Scientist: The target is a CENP-V/GFA domain-containing protein from Alphaproteobacteria: MEHRGGCHCGNLRVKLRLTRPPGDNPLRSCSCSFCRAHATRTLSDPGGLFEVWAEDWSLVEHYRFGSQTADFLICRRCGVYVGAVCETPSGLRAVVNTKALDDREAFSQGPTRRDHEGETTEARLARRGANWMPAVLHRAD

The starting antibody Fv, with VH and VL each numbered sequentially, is: VH: QVQLVQSGAEVKKPGASVKVSCKAFGYTFTKHSLHWVRQAPGQGLEWVGWIFPKLGLTNYAQKFQGRVTMTRDTSISTAYMELSRLRSDDTAVYYCARISDAPGALDIWGQGTMVTVSS VL: DIQMTQSPSSVSASVGDRVTIACRASESVGYLLNWYQQRPGKAPQLLIYANDFLQSGVPSRFSGSGSGTDFTLTINSLQPEDFATYYCQQLYNNVSTFGGGTKLEIK

Backbone model:
């Protein structure tokens, strides 16, 4: 199951491979201030694959906050957040913001609120390594 | 140049321990897990486990639980694998390999360290 | 642990032939399947990662396909340097296993 998306101006482009239909993937709404401000609906599939291209990587913000353990990928030109990436023991892992997908309406299931407050860095990286989606960032240069 | 350089061959008796080192060059040591993979003579590849140097986190294949310990010294960009209570069937070439920026792929391999266990 | 079964265990082929090697996982690994080449006396080298991505520097005659439990490595128009042993590998849920290998021999 392949899905495409990106930011509004076309600088960030994404491709998402899922092992299940859109509706069978749990969506999450994180309670952190960033995710609430963006009204995000995030998804990961541990057997899937999240790929990211940029026309110009210098226009991609790698935003970090809180525990500083993940890069939130935001286009500087148009402001769209496409997903977050994290270096884990199992390699680069990601969650996708389903609002950035072209077929976002196929992901209409209700989200589950998630709160990871108080989690240690070790626990966070282990959880992401197991549950977050494999990711590839295609750097042109 | 990105490379992994391993310690030299070891000959051990049954019941002893061995500690193999793997020194990383040319990349940020703490950002990539190092995996250990062994290969007995004439046999295939067998995964032993990984260490994530940033935090010292490890995961071992169940076969090696209780006999293997993986450690690292980030000040010299070096990972270690220690295998205890050696048996003759532990005779193998032991490789360290780096996980790439690509998910789950081992893109840079050390030259291998032959460990021979004989009485 | 997820078991990886490769077939065939060996294959004889000529320069210029097309060869396929199969890898089967005992349970789904999604797209998380890698292929390695090992020449005699050398460390393995990554060929293909995440099912169908060529590692940098790998010739386009190599390709991967499949998903879930069934995967195939294809070598189009074999060259002399391709005679080696090939391994598949999965790293699902932070645990890795390798297939038993396929030895590709000349003739």
């Amino acid at each position: 199951m392949e899905h495409r998306g990106g930011c509004h101006c076309g600088n960030l482009r994404v491709k998402l491979r899922l092992t299940r239909p859109p509706g069978d993937n749990p969506l999450r709404s994180c309670s952190c201030s960033f995710c609430r401000a963006h009204a995000t609906r995030t998804l990961s599939d541990p057997g899937g694959l999240f790929e990211v291209w940029a026309e110009d990587w210098s226009l991609v913000e790698h935003y970090r906050f809180g525990s500083q353990t993940a890069d939130f990928l935001i286009c500087r030109r148009c402001g769209v957040y496409v997903g977050a990436v994290c270096e884990t023991p199992s390699g680069l892992r990601a969650v996708v913001n389903t609002k950035a997908l072209d077929d976002r309406e196929a992901f209409s299931q209700g989200p589950t609120r998630r709160d990871h407050e108080g989690e240690t860095t070790e626990a966070r990286l282990a959880r992401r390594g197991a549950n977050w989606m494999p990711a590839v960032l295609h750097r042109a240069d | 140049q990105v490379q992994l350089v391993q310690s030299g061959a070891e000959v051990k008796k049954p019941g002893a321990s061995v500690k193999v080192s793997c020194k990383a060059f040319g990349y940020t040591f703490t950002k990539h897990s190092l995996h250990w993979v062994r290969q007995a003579p004439g046999q295939g590849l067998e995964w032993v486990g990984w260490i994530f140097p940033k935090l010292g986190l490890t995961n071992y294949a169940q076969k090696f639980q209780g006999r293997v310990t993986m450690t690292r010294d980030t000040s010299i960009s070096t990972a270690y694998m220690e295998l205890s209570r050696l048996r003759s069937d532990d005779t193998a070439v032991y490789y360290c390999a780096r996980i790439s920026d690509a998910p789950g792929a081992l893109d840079i391999w050390g030259q291998g360290t032959m460990v021979t266990v004989s009485s | 642990d997820i078991q990886m079964t490769q077939s065939p265990s060996s294959v004889s082929a000529s320069v210029g032939d097309r060869v396929t090697i199969a890898c089967r996982a005992s349970e789904s690994v999604g797209y998380l399947l890698n292929w390695y080449q090992q020449r005699p006396g050398k460390a393995p080298q990554l060929l293909i990662y995440a099912n169908d991505f060529l590692q940098s520097g790998v010739p386009s005659r190599f390709s991967g396909s499949g998903s879930g439990t069934d995967f195939t490595l294809t070598i189009n128009s074999l060259q002399p340097e391709d005679f080696a042993t090939y391994y598949c590998q999965q790293l699902y849920n932070n645990v890795s296993t390798f297939g038993g290998g396929t030895k590709l021999e000349i003739k």

Colleague: Every structure here, and every gain or loss in binding, is a computed prediction that no measurement has confirmed.

Scientist: The first step is VH P103M, in CDR-H3, where the proline rests against target P134 and V136. What happens?

Colleague: It is predicted to weaken binding greatly, so the starting design remains the template. The variant cannot be placed reliably on the target, which leaves no contacts to explain the loss. Methionine may simply fit this loop poorly.

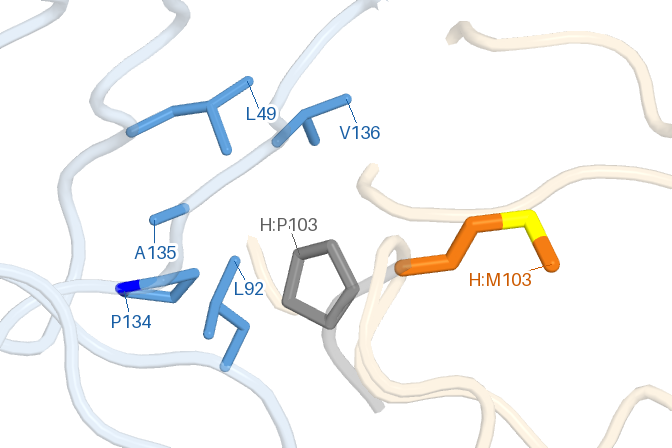
VH P103M near target L49, L92 and P134 to V136, with the old side chain gray, the new one orange and target residues blue. These views use one predicted model apiece and draw its polar contacts as dashes; some don't hold up in repeat predictions, and the text doesn't count them.

Scientist: What about VH D101Q, in the same loop? The aspartate only grazes target L92 and A135.

Colleague: That is predicted to improve binding, and it joins the template. The glutamine's backbone hydrogen-bonds to the backbone of target L92, while VL Y92 loses contact with target G47. Removing a negative charge near target E87 may let the loop settle closer.

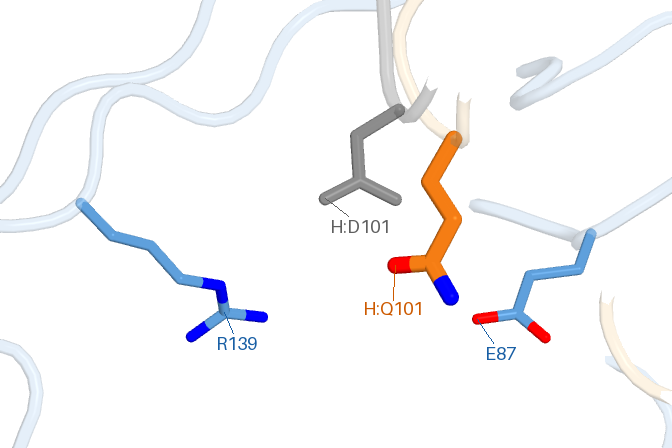
VH D101Q with target E87 and R139.

Scientist: Next come VH S33W and P103N with VL G30L and N94S. VH S33, in CDR-H1, touches target P89 and bonds to its backbone, and VH P103 meets target P134 and V136. VL G30, in CDR-L1, skims target T19 and G47, while VL N94, in CDR-L3, bonds to target S90 and the A126 backbone and touches G129.

Colleague: This variant is predicted to bind far worse and is dropped. No dependable bound structure emerges. Crowding at two small positions and lost hydrogen bonds are plausible causes, but this step cannot separate them.

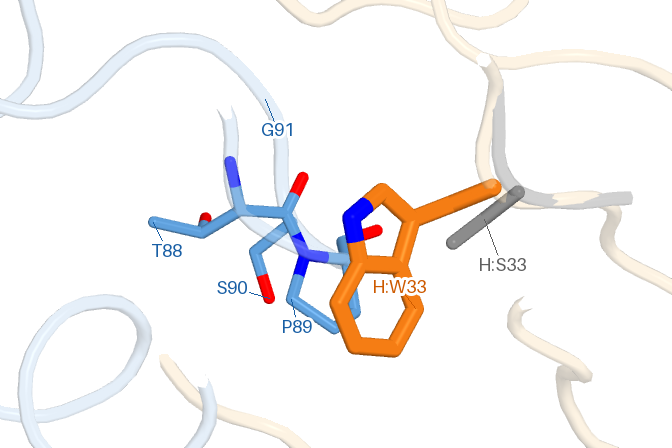
VH S33W laid onto the earlier design's pose, beside target T88 to G91.

Scientist: How does VL N93K fare? That CDR-L3 asparagine hardly reaches target A130.

Colleague: It is predicted to be helpful and is kept. Lysine lies against target P46 and A130, and VH P103 gains a backbone hydrogen bond to target R93. The longer side chain probably spans a gap that asparagine leaves open.

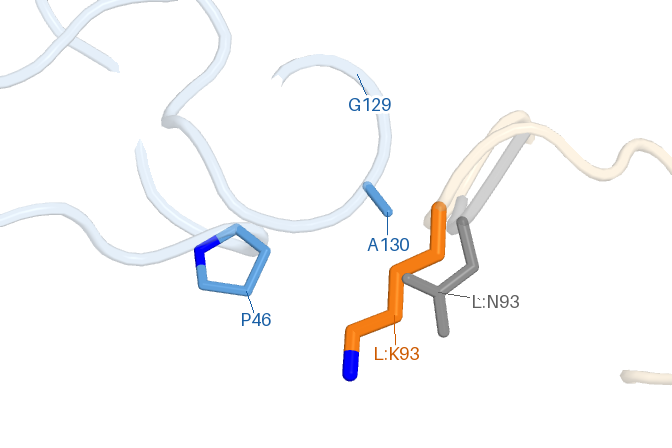
VL N93K with target P46, G129 and A130.

Scientist: Now take VH L55K and Q101V with VL G30Q and D52Y. VH L55, in CDR-H2, touches target T121 and E122, and VH Q101 meets target E87 and bonds to the L92 backbone. VL G30 lies near target T19 and G47, and VL D52, in CDR-L2, forms a salt bridge with target R17.

Colleague: Together they are predicted to impair binding severely, so the template stands. The binding arrangement is too uncertain to read. Tyrosine cannot keep the salt bridge, which may contribute, but the other changes could matter as much.

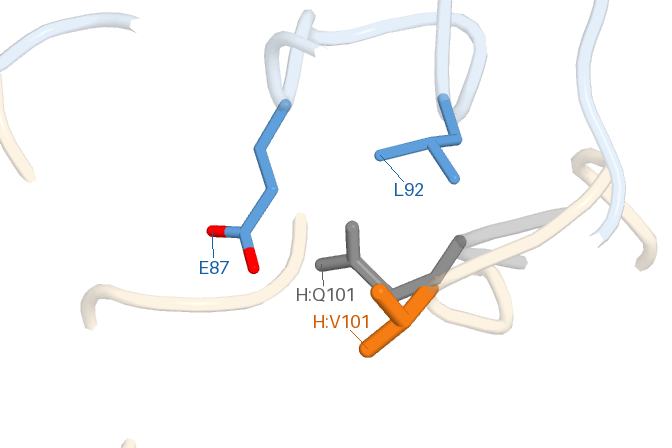
VH Q101V with target E87 and L92.

Scientist: And VH I99L? This CDR-H3 isoleucine makes only glancing contact with target P89, S90 and G91.

Colleague: Leucine is predicted to strengthen binding and enters the template. It sits against target S90, perhaps because branching farther from the backbone suits the space. VH F52 gains target T88 and VL Y92 regains target G47, while contacts of VH S33, F52 and A102 with target P89, L125 and V136, respectively, fade.

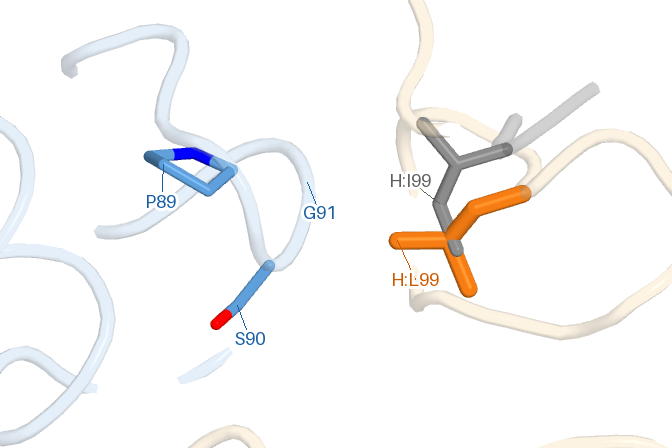
VH I99L with target P89, S90 and G91.

Scientist: VH L55 now leans on E122 and L125 in a target helix. What does VH L55Y do?

Colleague: It is predicted to be harmless but no real help, so leucine stays. Tyrosine keeps the contact with target L125 and gives up E122, suggesting that a ring finds nothing extra on this helix.

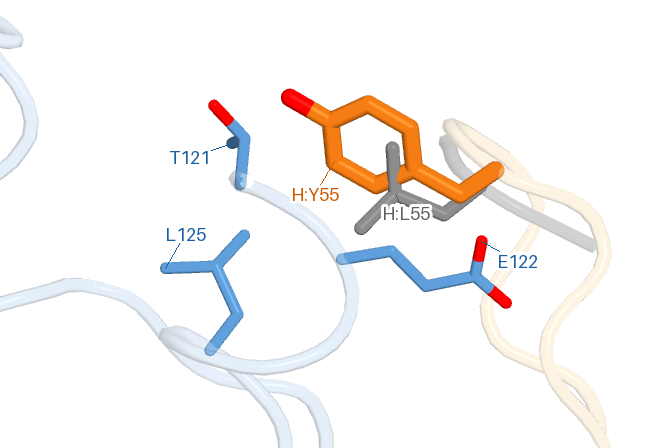
VH L55Y with target T121, E122 and L125.

Scientist: What about VL D52Q, at the salt bridge with target R17?

Colleague: That variant is predicted to bind worse, and aspartate is retained. Glutamine still hydrogen-bonds to target R17, but a neutral amide is probably a poorer partner than an opposite charge. The salt bridge from VH K31 to target E87 also goes, as does the contact of VH P103 with target L49.

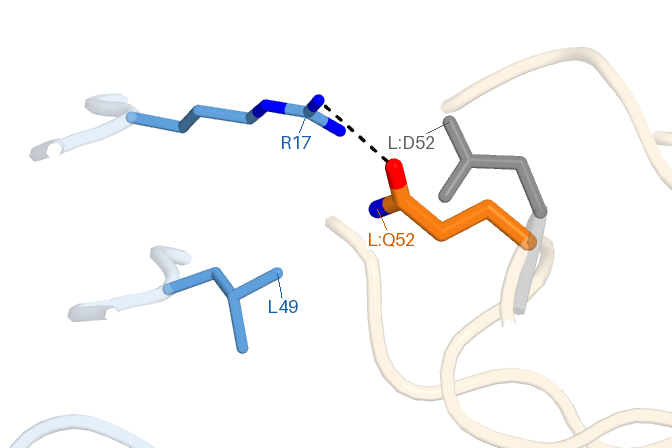
VL D52Q with target R17 and L49.

Scientist: VL G30Y puts a ring where glycine just brushes target T19 and G47. How does that go?

Colleague: It is predicted to be very harmful, so glycine stays. Tyrosine does reach both residues, but VL Y31 loses its backbone bond to target G47, VL D52 its salt bridge to target R17, and VH A102 its contact with target L92. Added bulk may displace the loop, which would also fit the poor results of the combinations carrying leucine or glutamine here.

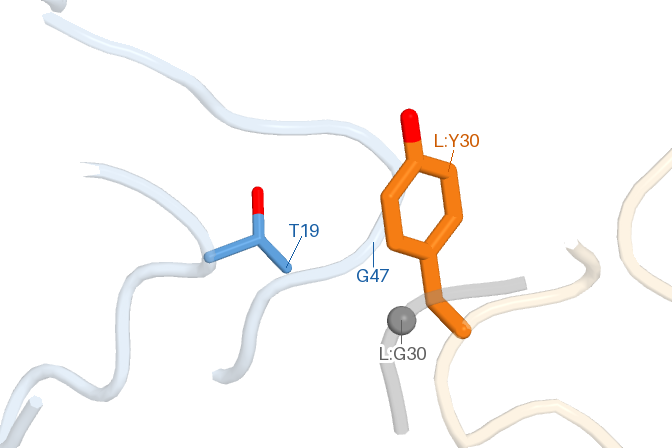
VL G30Y with target T19 and G47.

Scientist: And VH S33V, where serine hydrogen-bonds to the backbone of target P89?

Colleague: Binding is predicted to weaken sharply, and the template keeps serine. Valine touches target P89 but has no hydroxyl for the bond. VH F52 also comes away from target T88 and P89, and VH K31 loses its salt bridge to target E87. The small polar side chain seems to hold this target loop in register.

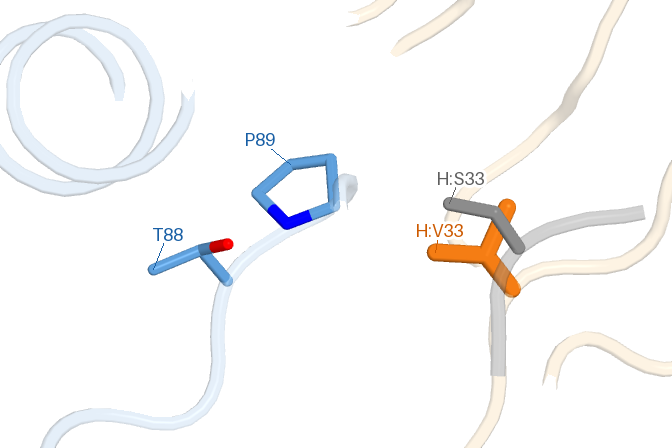
VH S33V with target T88 and P89.

Scientist: VL L32, in CDR-L1, contacts target P134. What comes of VL L32I?

Colleague: It is predicted to leave binding about the same and is not adopted. Isoleucine touches target G47 as well as P134, while VL N94 loses target A130. The gain and loss may cancel.

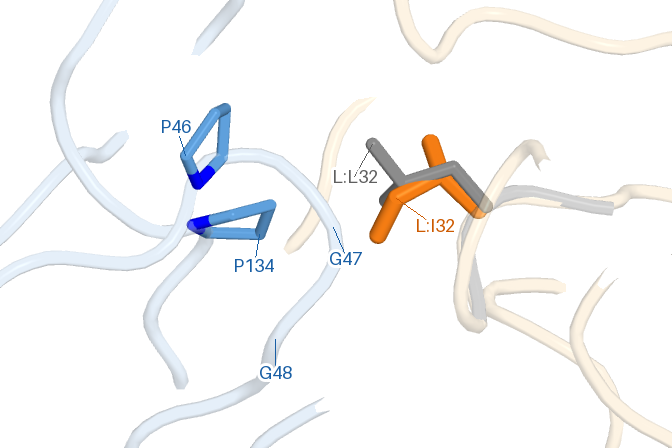
VL L32I with target P46 to G48 and P134.

Scientist: Consider VH F52Y and L57M with VL L32N and Y92F. In CDR-H2, VH F52 covers target T88 and P89, and VH L57 scarcely meets target P89 and E122. VL L32 touches target P134, and VL Y92, in CDR-L3, lies on target P46 and G47.

Colleague: The set is predicted to improve binding and becomes the template. Both aromatic positions keep their partners. VH M57 stretches across target P89, E122 and A126, and VL N32 trades target P134 for a hydrogen bond to the P46 backbone. VL N94 regains target G129 and its bond to the A126 backbone, though VH P103 loses target L49. Methionine's reach and the new bonds may help, but no change is isolated.

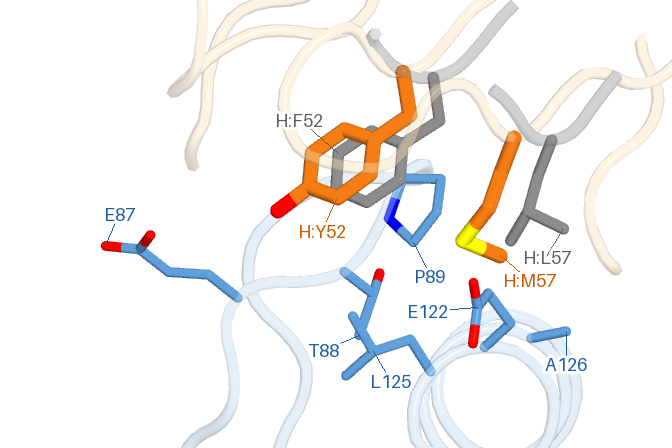
VH F52Y and L57M with target E87 to P89, E122, L125 and A126.

Scientist: What of VH P103E with VL Y31F, F53L and K93R? VH P103 touches target V136 and has a backbone bond to target R93. VL Y31, in CDR-L1, meets target R17 and G48 and bonds backbone to backbone with G47. VL F53, in CDR-L2, covers target L49 and E51, and VL K93 touches target P46 and A130.

Colleague: This variant is predicted to bind better, and all four changes carry forward. VL F31 preserves the tyrosine's contacts, VL L53 shifts to target V136, and VL R93 hydrogen-bonds to target N131. VH E103 has no lasting partner, but VH Q101 gains target G91 and a bond to the T88 backbone, and VL L91 reaches target S90. VH A102 loses target L92, and VL F92 loses target G47. A closer fit around target T88 to G91 may outweigh those losses, though the credit belongs to the group.

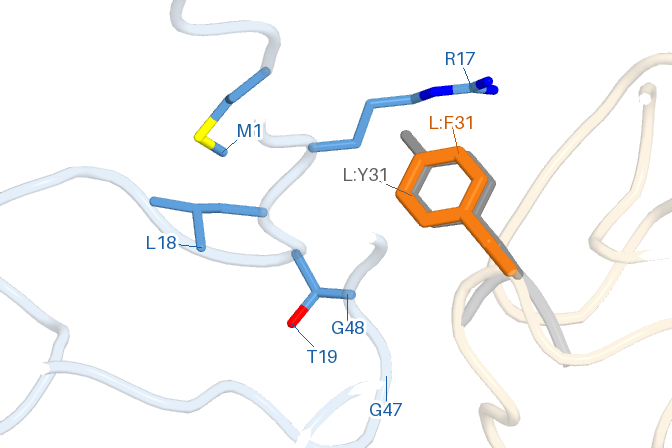
VL Y31F with target R17 to T19, G47 and G48.

Scientist: Then there are VL F31W, N32H, F92L and R93K. VL F31 engages target R17, G47 and G48, VL N32 bonds to the target P46 backbone, VL F92 rests on that proline, and VL R93 bonds to target N131.

Colleague: These are predicted to weaken binding greatly, and none is kept. VL W31 holds the same contacts, and VL H32 bonds to the backbones of target G47 and G48 while touching G47, L49 and P134. However, VL L92 hardly reaches target P46, and VL K93 has no stable partner. Contacts of VH M57 with target A126, VL L53 with target V136 and VL L91 with target S90 also vanish. Larger CDR-L1 residues may gain locally while pushing other loops away, though the causes are entangled.

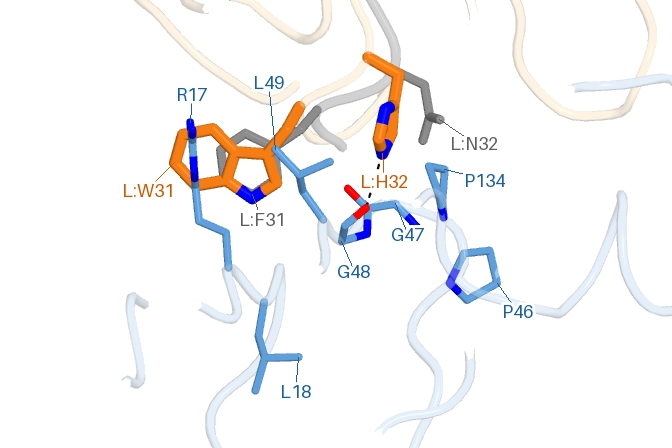
VL F31W and N32H with target R17, P46 to L49 and P134.

Scientist: How about VH L99Q, where leucine sits against target S90?

Colleague: Glutamine is predicted to impair binding badly, so leucine remains. It keeps that contact and adds hydrogen bonds to the backbones of target P89 and S90. Yet VH Q101 loses target G91 and its bond to T88, and VH K31 loses its salt bridge to target E87. Satisfying the new amide may pull its neighbors out of position.

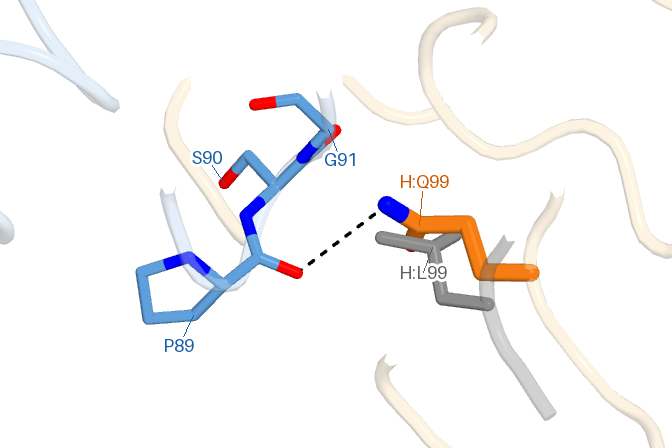
VH L99Q with target P89, S90 and G91.

Scientist: And VH K31R and Y52P with VL F31Y and N94R? VH K31, in CDR-H1, pairs with target E87, and VH Y52 covers target T88 and P89. VL F31 engages target R17, G47 and G48, while VL N94 bonds to target S90 and A126 and touches G129 and A130.

Colleague: The combination is predicted to be very harmful, leaving the template unchanged. VH R31 keeps the salt bridge and VL Y31 the ring's contacts, but VH P52 touches only target P89, and VL R94 finds no steady partner. VH L55 loses target E122, and VH M57 loses target P89 and A126. Removing the VH ring and the VL asparagine are the likeliest causes, though neither is tested alone.

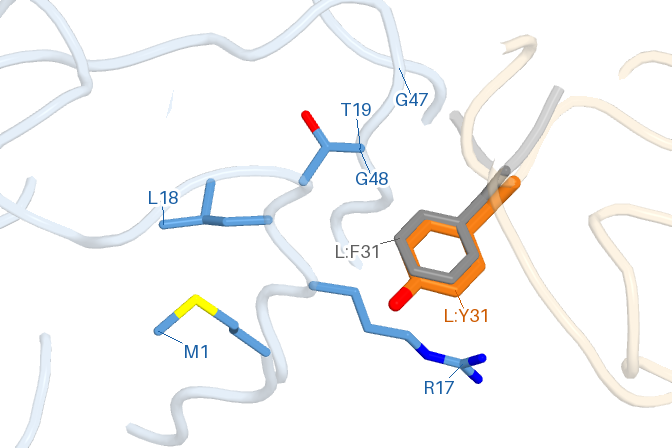
VL F31Y with target R17 to T19, G47 and G48.

Scientist: Which design comes out best overall?

Colleague: The one carrying VH F52Y, L57M, I99L, D101Q and P103E with VL Y31F, L32N, F53L, Y92F and N93R. It is predicted to bind far better than the start, with a confidently modelled interface: VH: QVQLVQSGAEVKKPGASVKVSCKAFGYTFTKHSLHWVRQAPGQGLEWVGWIYPKLGMTNYAQKFQGRVTMTRDTSISTAYMELSRLRSDDTAVYYCARLSQAEGALDIWGQGTMVTVSS VL: DIQMTQSPSSVSASVGDRVTIACRASESVGFNLNWYQQRPGKAPQLLIYANDLLQSGVPSRFSGSGSGTDFTLTINSLQPEDFATYYCQQLFRNVSTFGGGTKLEIK

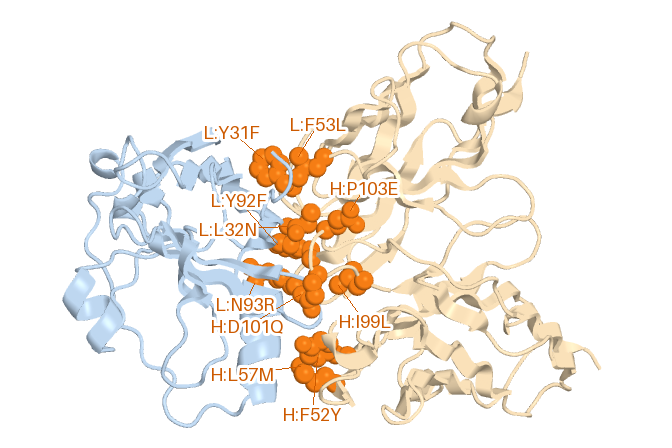
The whole final complex, with the target pale blue, the binder pale orange and side chains that differ from the start as orange spheres.

Scientist: So what does this target want from a binder?

Colleague: The predictions favor a close fit around target E87 to L92. That means a small hydrogen-bond donor at VH 33, leucine at VH 99 and glutamine at VH 101, each supported by a single change. Around them sit aromatic rings at VH 50 and 52 and a positive charge at VH 31 facing target E87.

At target R17 and P46 to G48, they favor aspartate at VL 52 and glycine at VL 30. Rings at VL 31 and 92 and asparagine at VL 32 also suit this patch, on evidence from combinations only. The same caution applies along the target's helical stretch, where VH M57 reaches target A126, VL R93 bonds to target N131, and VL N94 links target S90 to A126.

The predictions argue against bulk at VL 30, a hydrophobic residue at VH 33, a neutral VL 52, glutamine at VH 99 and methionine at VH 103, although proline there is not essential. A new contact or hydrogen bond has to be weighed against what the neighboring residues give up to allow it.